User: The target is a Mop domain-containing protein.

Target sequence: MAVCLASHQLEDAYRWADDVRALADGRLSPVTPENLFRVELKAAESGDLKHACVGTVEIAAMTDKTGPAILAVPPTDIFVSREPLASSARNTFPGRVTGLARRRPDEGAVHVTADVGVELVAVITEEAVRDLALAPGSPVVFSFKASAVRVF

Starting minibinder sequence: MEEILRYVLREVKSGKDLIKVNFFDEEKNTDLKVQAVKADDKAIVWITEYDEDGDIVGENRYELPLN

Predicted complex (target, then binder):
């Protein structure tokens, strides 16, 4: 087996490996990876709308939490466009595509990675990639609602 | 795969609440992007596997109890 964190750790792992394997086998499902960030949530003028600095941008999140937290922005909740969208989305960040990764064997989904002041991954269809003519270096706008942000 | 999850559990139990790490699988010639977060009494783990062309050949999500 070539997947090895370190051989020393494998020697210590028999009891732990059995426990981990049982949990992993019972919980496997294909899901899209998250955009995860350690942040400090700060109250805004109103209610549950909070703001956090991530990279060079400020992300708005609807949460009752403040202070240290982990934000997750689900890639399936990010809208990808060439121009800013006229929408209720509080988070709208222009940037450039840095990578495209196609899912095999399903070919229907593409993970679009962009630098929008922070690196974000969005999932869109192959058709959308073609319609928007996306390639590395393409200008893009990533948008998402404050209510789509998960907070841990 | 079990080795990666064991590593994540060890890191979260040692006090880390956010993990981002990459591994390389020499037998499959694939890269594995691992992300994890501590969520109360569990660790949520995402593992994305990329082939040498950069295409996604695996996506897995796990919830690991921290008892």
């Amino acid at each position: 087996m070539a997947v090895c964190l370190a051989s020393h750790q494998l020697e210590d792992a028999y009891r732990w490996a059995d426990d981990v394997r049982a949990l992993a086998d019972g919980r496997l499902s294909p899901v899209t990876p998250e955009n995860l960030f350690r942040v400090e949530l700060k109250a805004a003028e109103s209610g549950d709308l909070k703001h956090a600095c991530v990279g060079t941008v400020e992300i708005a999140a609807m949460t009752d939490k403040t202070g240290p937290a982990i934000l997750a922005v689900p890639p399936t909740d990010i809208f990808v466009s060439r121009e800013p969208l006229a929408s209720s989305a509080r988070n709208t960040f222009p940037g450039r595509v840095t990578g495209l990764a196609r899912r095999r064997p399903d070919e229907g989904a593409v993970h679009v990675t962009a630098d929008v002041g922070v690196e974000l991954v969005a999932v869109i269809t192959e058709e959308a990639v073609r319609d928007l003519a996306l390639a590395p270096g393409s200008p893009v706008v990533f948008s998402f609602k404050a209510s789509a942000v998960r907070v841990f | 795969m079990e080795e990666i999850l064991r590593y994540v559990l060890r890191e979260v139990k040692s006090g880390k609440d956010l993990i981002k790490v990459n591994f390389f699988d020499e037998e499959k010639n694939t890269d594995l992007k691992v992300q994890a977060v501590k969520a109360d009494d569990k660790a949520i783990v995402w593992i994305t596997e990329y082939d040498e062309d950069g295409d996604i050949v695996g996506e897995n999500r796990y919830e690991l109890p921290l008892n």

Reply: All structures and outcomes here are computed predictions, judged at the binding interface, rather than measurements.

User: What does p.Leu18Phe + p.Arg61Trp do to the starting binder?

Reply: It gives a predicted loss. Leu18, on binder strand 1, originally rests against the target's Leu36, Arg38 and Ile70, and Arg61, on strand 4, against the target's Val31. The aromatic replacements may fit poorly, but the mutant has no reliable pose to show it.

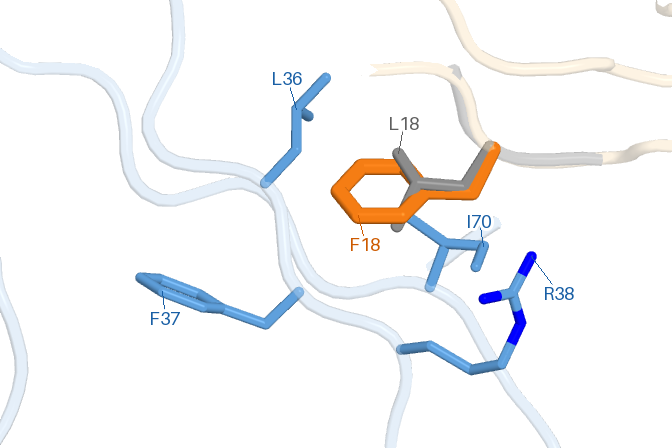
Binder p.Leu18Phe, with the old side chain gray and the new one orange, beside target Leu36, Arg38 and Ile70 in blue. The close-ups each come from a single predicted structure, whose polar contacts are dashed; a bond that most other predictions lack is treated as absent in the text.

User: What about p.Glu27Pro + p.Trp46His?

Reply: The predicted loss is large. Trp46, on binder strand 3, lies against the target's Pro33, Glu34 and Leu36, while binder loop residue Glu27 has no stable contact. The smaller histidine probably covers that patch less well, though the mutant's placement is uncertain and proline could contribute.

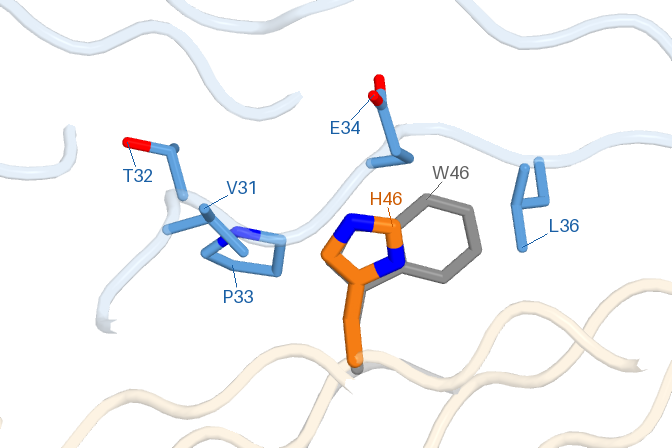
Binder p.Trp46His near target Pro33, Glu34 and Leu36.

User: And p.Glu59Asn + p.Glu63Gln?

Reply: The prediction is essentially unchanged. On binder strand 4, Glu59 forms a salt bridge with target Arg103 and a hydrogen bond with target His111. Asn59 instead touches target Val31 and hydrogen-bonds to its backbone, which may compensate. The pose moves, breaking binder Asp53's bridge to target Arg104, and position 63 has no lasting contact either way. The starting design remains the running best.

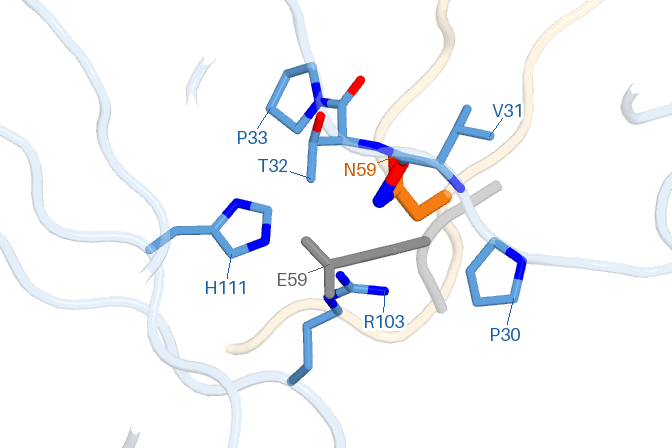
Binder p.Glu59Asn with target Val31, Arg103 and His111.

User: How does p.Leu18Gln + p.Gln35Met fare?

Reply: It brings a large predicted loss, with no dependable pose. Both original residues touch target Leu36, and Gln35, on binder strand 2, hydrogen-bonds to the backbone of target Glu34. Glutamine at 18 makes a hydrophobic contact polar, and methionine at 35 lacks the amide for hydrogen bonding. Either could be responsible.

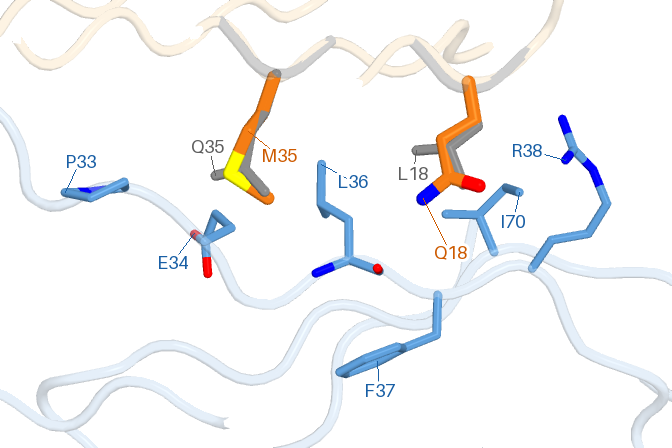
Binder p.Leu18Gln + p.Gln35Met with target Glu34, Leu36 and Ile70.

User: What happens with p.Ala39Arg + p.Asp55Gly?

Reply: A large loss is predicted. Ala39, on binder strand 2, sits against target Phe152, and Asp55, on strand 4, pairs with target Arg104. The mutant cannot be placed confidently, so crowding by arginine and a strand loosened by glycine are only possible explanations.

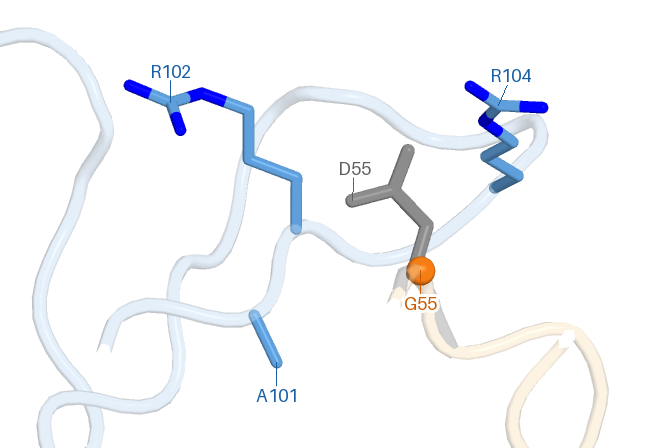
Binder p.Asp55Gly near target Arg102 and Arg104.

User: And p.Glu2Arg + p.Leu5Pro?

Reply: This is also a large predicted loss, without a trustworthy pose. Neither original residue, both in the binder's helix, steadily touches the target, so contacts do not explain it. Proline lacks a backbone amide hydrogen and may disrupt the helix.

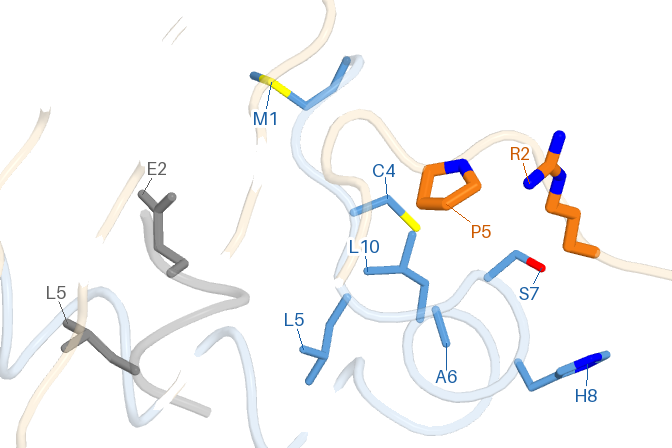
Binder p.Glu2Arg + p.Leu5Pro near target Cys4, His8 and Leu10.

User: What does p.Arg10Ala + p.Asp51Glu do?

Reply: It is predicted to be neutral and is not kept. Glu51, on binder strand 3, preserves aspartate's charge and its salt bridge to target Arg104, adding some packing there. Helix position 10 has no steady contact before or after, while a shift in pose brings binder Glu3 against target Trp16.

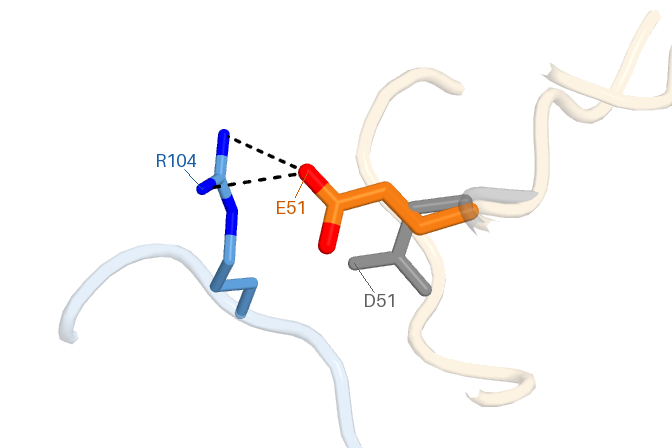
Binder p.Asp51Glu beside target Arg104.

User: What about p.Asp31Asn + p.Asp55Tyr?

Reply: It gives a predicted gain and becomes the running best. Binder position 55 gives up its salt bridge to target Arg104, but tyrosine lies against both Arg102 and Arg104 of that loop in an adjusted pose. Aromatic rings pack well against arginine's flat guanidinium group, which may explain the gain. Position 31, on binder strand 2, has no stable contact in either form, but its effect cannot be separated.

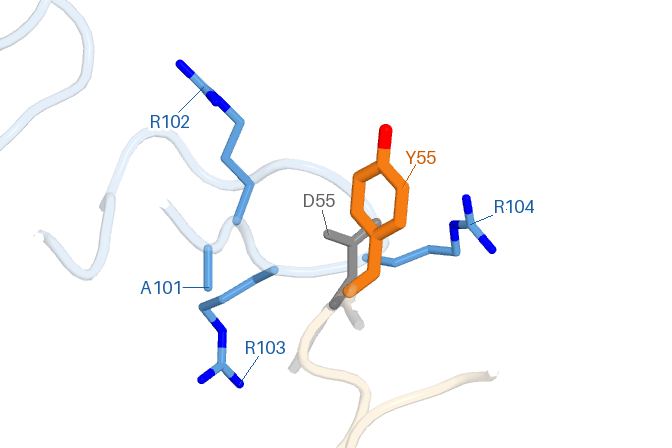
Binder p.Asp55Tyr with target Arg102 and Arg104.

User: How does p.Ala36Arg + p.Tyr55Lys compare with that?

Reply: It shows a large predicted loss and no reliable pose. Lysine replaces the ring with a positive charge that target Arg102 and Arg104 may repel. Ala36, on binder strand 2, only grazes target Leu36, but a bulky arginine there could also be disruptive.

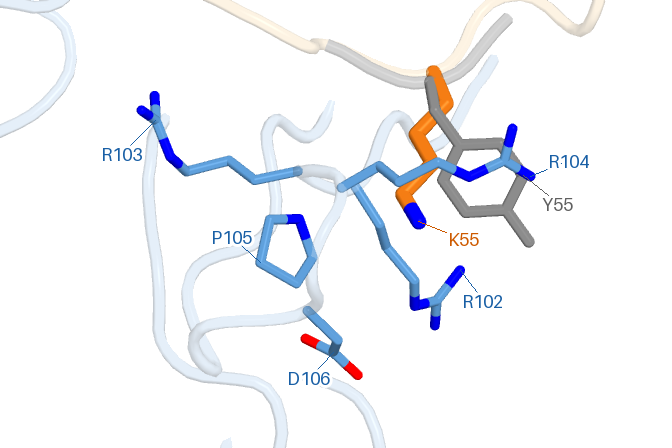
Binder p.Tyr55Lys near target Arg102, Arg103 and Arg104.

User: And p.Asp51Trp + p.Leu64Gln?

Reply: The result is a predicted loss. Binder Trp51 touches target Arg104 but cannot form aspartate's salt bridge, and Gln64, on strand 4, gives up leucine's contact with target Leu23. The pose also shifts, trading other contacts: binder Phe23 meets target Trp16, for example, while binder Trp46 leaves target Pro33. Either substitution could carry the cost.

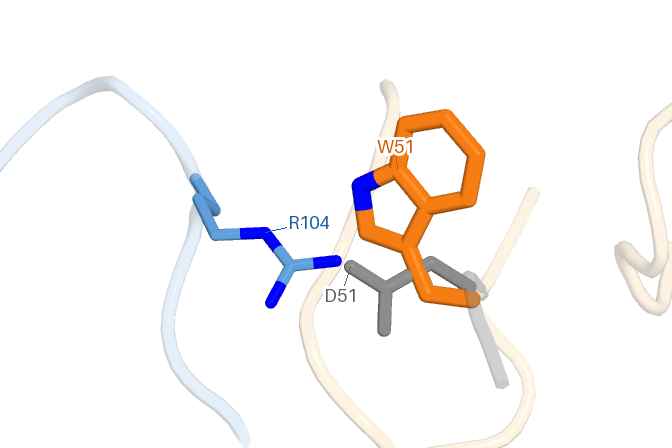
Binder p.Asp51Trp beside target Arg104.

User: What comes of p.Ala36Arg + p.Glu59Phe?

Reply: A large predicted loss, with the placement unresolved. Phenylalanine cannot reproduce binder Glu59's polar bonds to target Arg103 and His111, although the Asn59 mutant manages without them. Both mutants containing p.Ala36Arg fare badly, which casts suspicion on that substitution without isolating it.

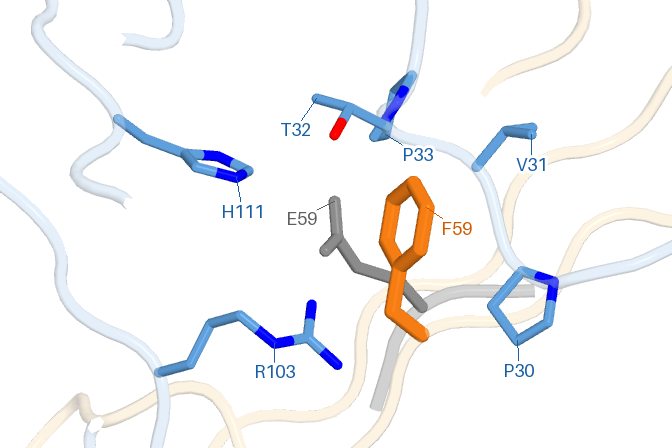
Binder p.Glu59Phe near target Thr32, Arg103 and His111.

User: What about p.Lys20Gln + p.Ile44Leu?

Reply: A gain is predicted, and both substitutions carry forward. Gln20, on binder strand 1, keeps lysine's packing and hydrogen bond to the backbone of target Leu36, while Leu44, on strand 3, still meets target Phe152. The benefit may come from a resettled pose, in which binder Gln35, Val37 and Thr48 gain packing against target Glu34, Leu36 and Pro33, respectively. Other contacts disappear, including binder Val37's with target Ile70, so the cause is unclear.

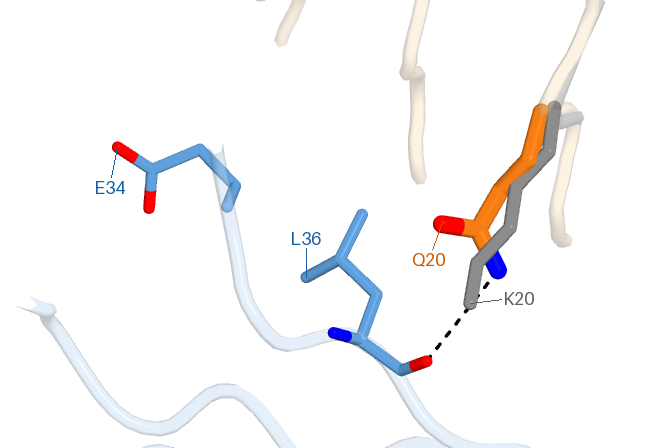
Binder p.Lys20Gln with target Glu34 and Leu36.

User: How does p.Gln35Ile + p.Ile56Gln fare?

Reply: It suffers a large predicted loss and has no convincing pose. Isoleucine cannot make binder Gln35's hydrogen bond to the backbone of target Glu34. Ile56, on binder strand 4, nestles against target Ala101, Arg103 and His111 while its backbone pairs with target Arg102 and Arg104. A polar, flexible glutamine may support that arrangement less well.

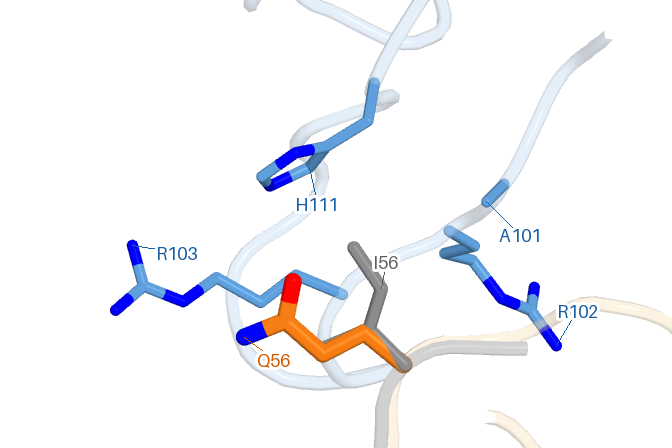
Binder p.Ile56Gln with target Ala101, Arg103 and His111.

User: And p.Glu11Thr + p.Lys33Leu?

Reply: The prediction is level with the running best, which stays. Leu33, on binder strand 2, lies against target Thr32 and Pro33, where lysine only brushes the proline. Binder Phe23 also reaches target Tyr14, while helix position 11 has no steady contact either way. More contacts do not necessarily make a better design.

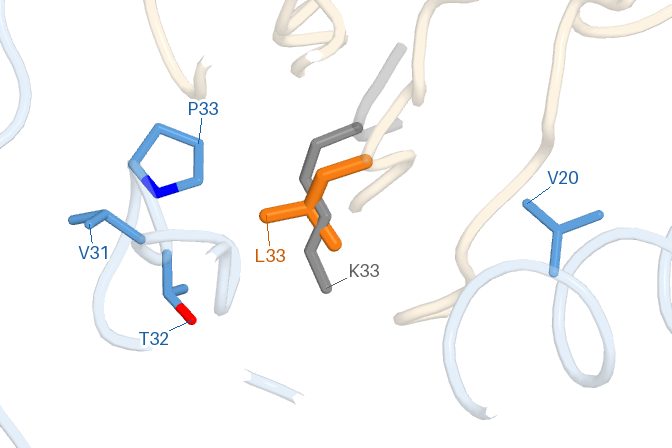
Binder p.Lys33Leu near target Thr32 and Pro33.

User: What does p.Glu3Arg + p.Tyr7Phe do?

Reply: Little change is predicted, and it is not adopted. In the binder's helix, Glu3 only skims target Val3 and Cys4, and Tyr7 skims target Tyr14. Neither replacement holds a contact, suggesting that those light touches contribute little.

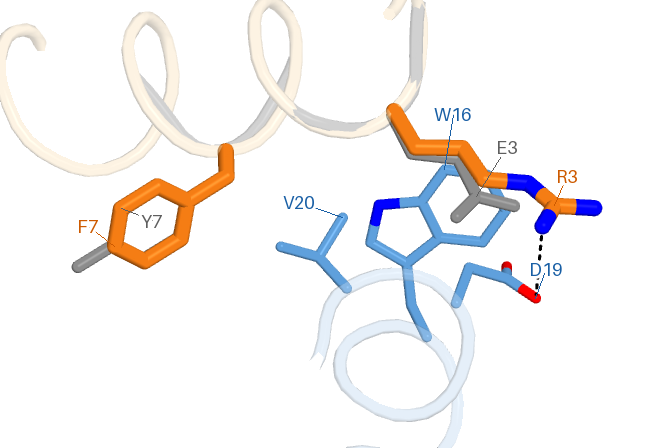
Binder p.Glu3Arg + p.Tyr7Phe with target Trp16, Asp19 and Val20.

User: What about p.Asp51Glu + p.Asp53Asn?

Reply: That is a predicted loss. Binder Glu51 retains the salt bridge to target Arg104, but Asn53, in the adjoining binder loop, loses its own and hardly reaches the arginine. Since p.Asp51Glu is tolerated in an earlier mutant, the missing charge at 53 is the likelier cause. That is tentative, as the Asn59 mutant loses the same bridge at no net cost.

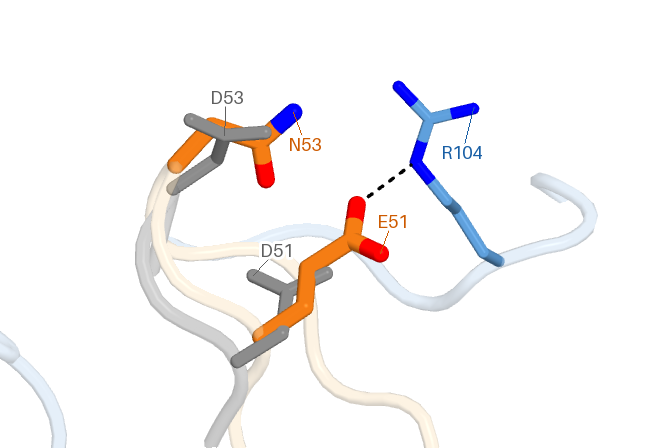
Binder p.Asp51Glu + p.Asp53Asn beside target Arg104.

User: And p.Arg10Lys + p.Asp17Pro?

Reply: It yields a predicted gain and becomes the running best. In a binder loop, Pro17 replaces aspartate's salt bridge to target Arg38 with packing and keeps the contact with target Ile70. Position 10 still has no stable contact. As the pose shifts, binder Met1 gains a backbone hydrogen bond to target Tyr14, although binder Gln20 loses its bond to target Leu36 and binder Glu3 meets the like-charged target Glu11. Proline may stiffen the loop helpfully, but neither substitution is tested alone.

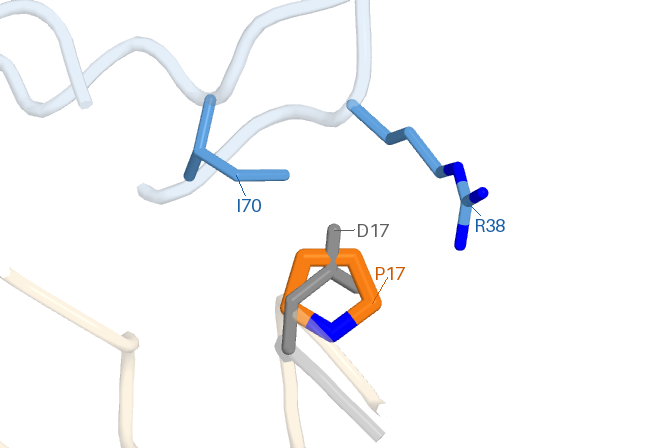
Binder p.Asp17Pro with target Arg38 and Ile70.

User: Which design is best overall?

Reply: That mutant, with a large predicted gain over the start and a confidently modelled interface. It carries p.Arg10Lys + p.Asp17Pro + p.Lys20Gln + p.Asp31Asn + p.Ile44Leu + p.Asp55Tyr.

Final sequence: MEEILRYVLKEVKSGKPLIQVNFFDEEKNTNLKVQAVKADDKALVWITEYDEDGYIVGENRYELPLN

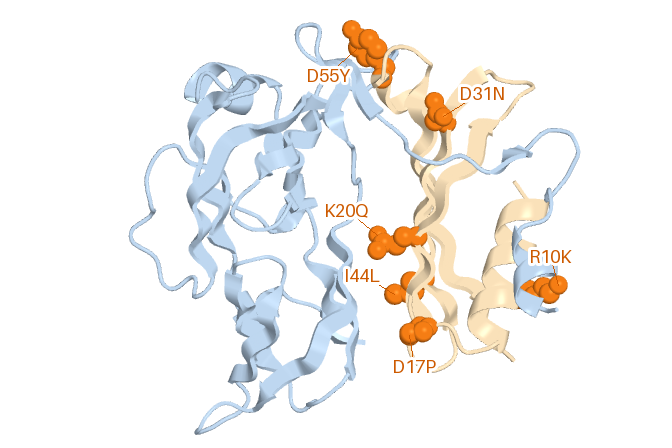
The final complex, with the target pale blue, the binder pale orange and side chains that differ from the start as orange spheres.

User: What does this target want from a binder?

Reply: Substitutions come in pairs here, so individual preferences are inferred. The predictions favor hydrophobic cover for target Leu36, Ile70 and Phe152, supplied by binder Pro17, Leu18, Val37, Ala39, Leu44 and Trp46, with binder Gln35 hydrogen-bonding to the backbone of target Glu34. At the target's Arg102 to Arg104 loop, they favor acids at binder positions 51 and 53, an aromatic ring at 55 and isoleucine at 56. The final model also pairs the backbones of binder Asn22, Phe24 and Glu26 with target Ala17, Arg15 and Ala13, though no mutant tests those positions.

The predictions disfavor mutants with glutamine at binder position 18 or 56, added bulk at 18, a smaller ring at 46 or a nonpolar residue at 35. They also argue against arginine at 36 or 39, glycine or lysine at 55, removing the charge at 51 or 53, and proline within the helix.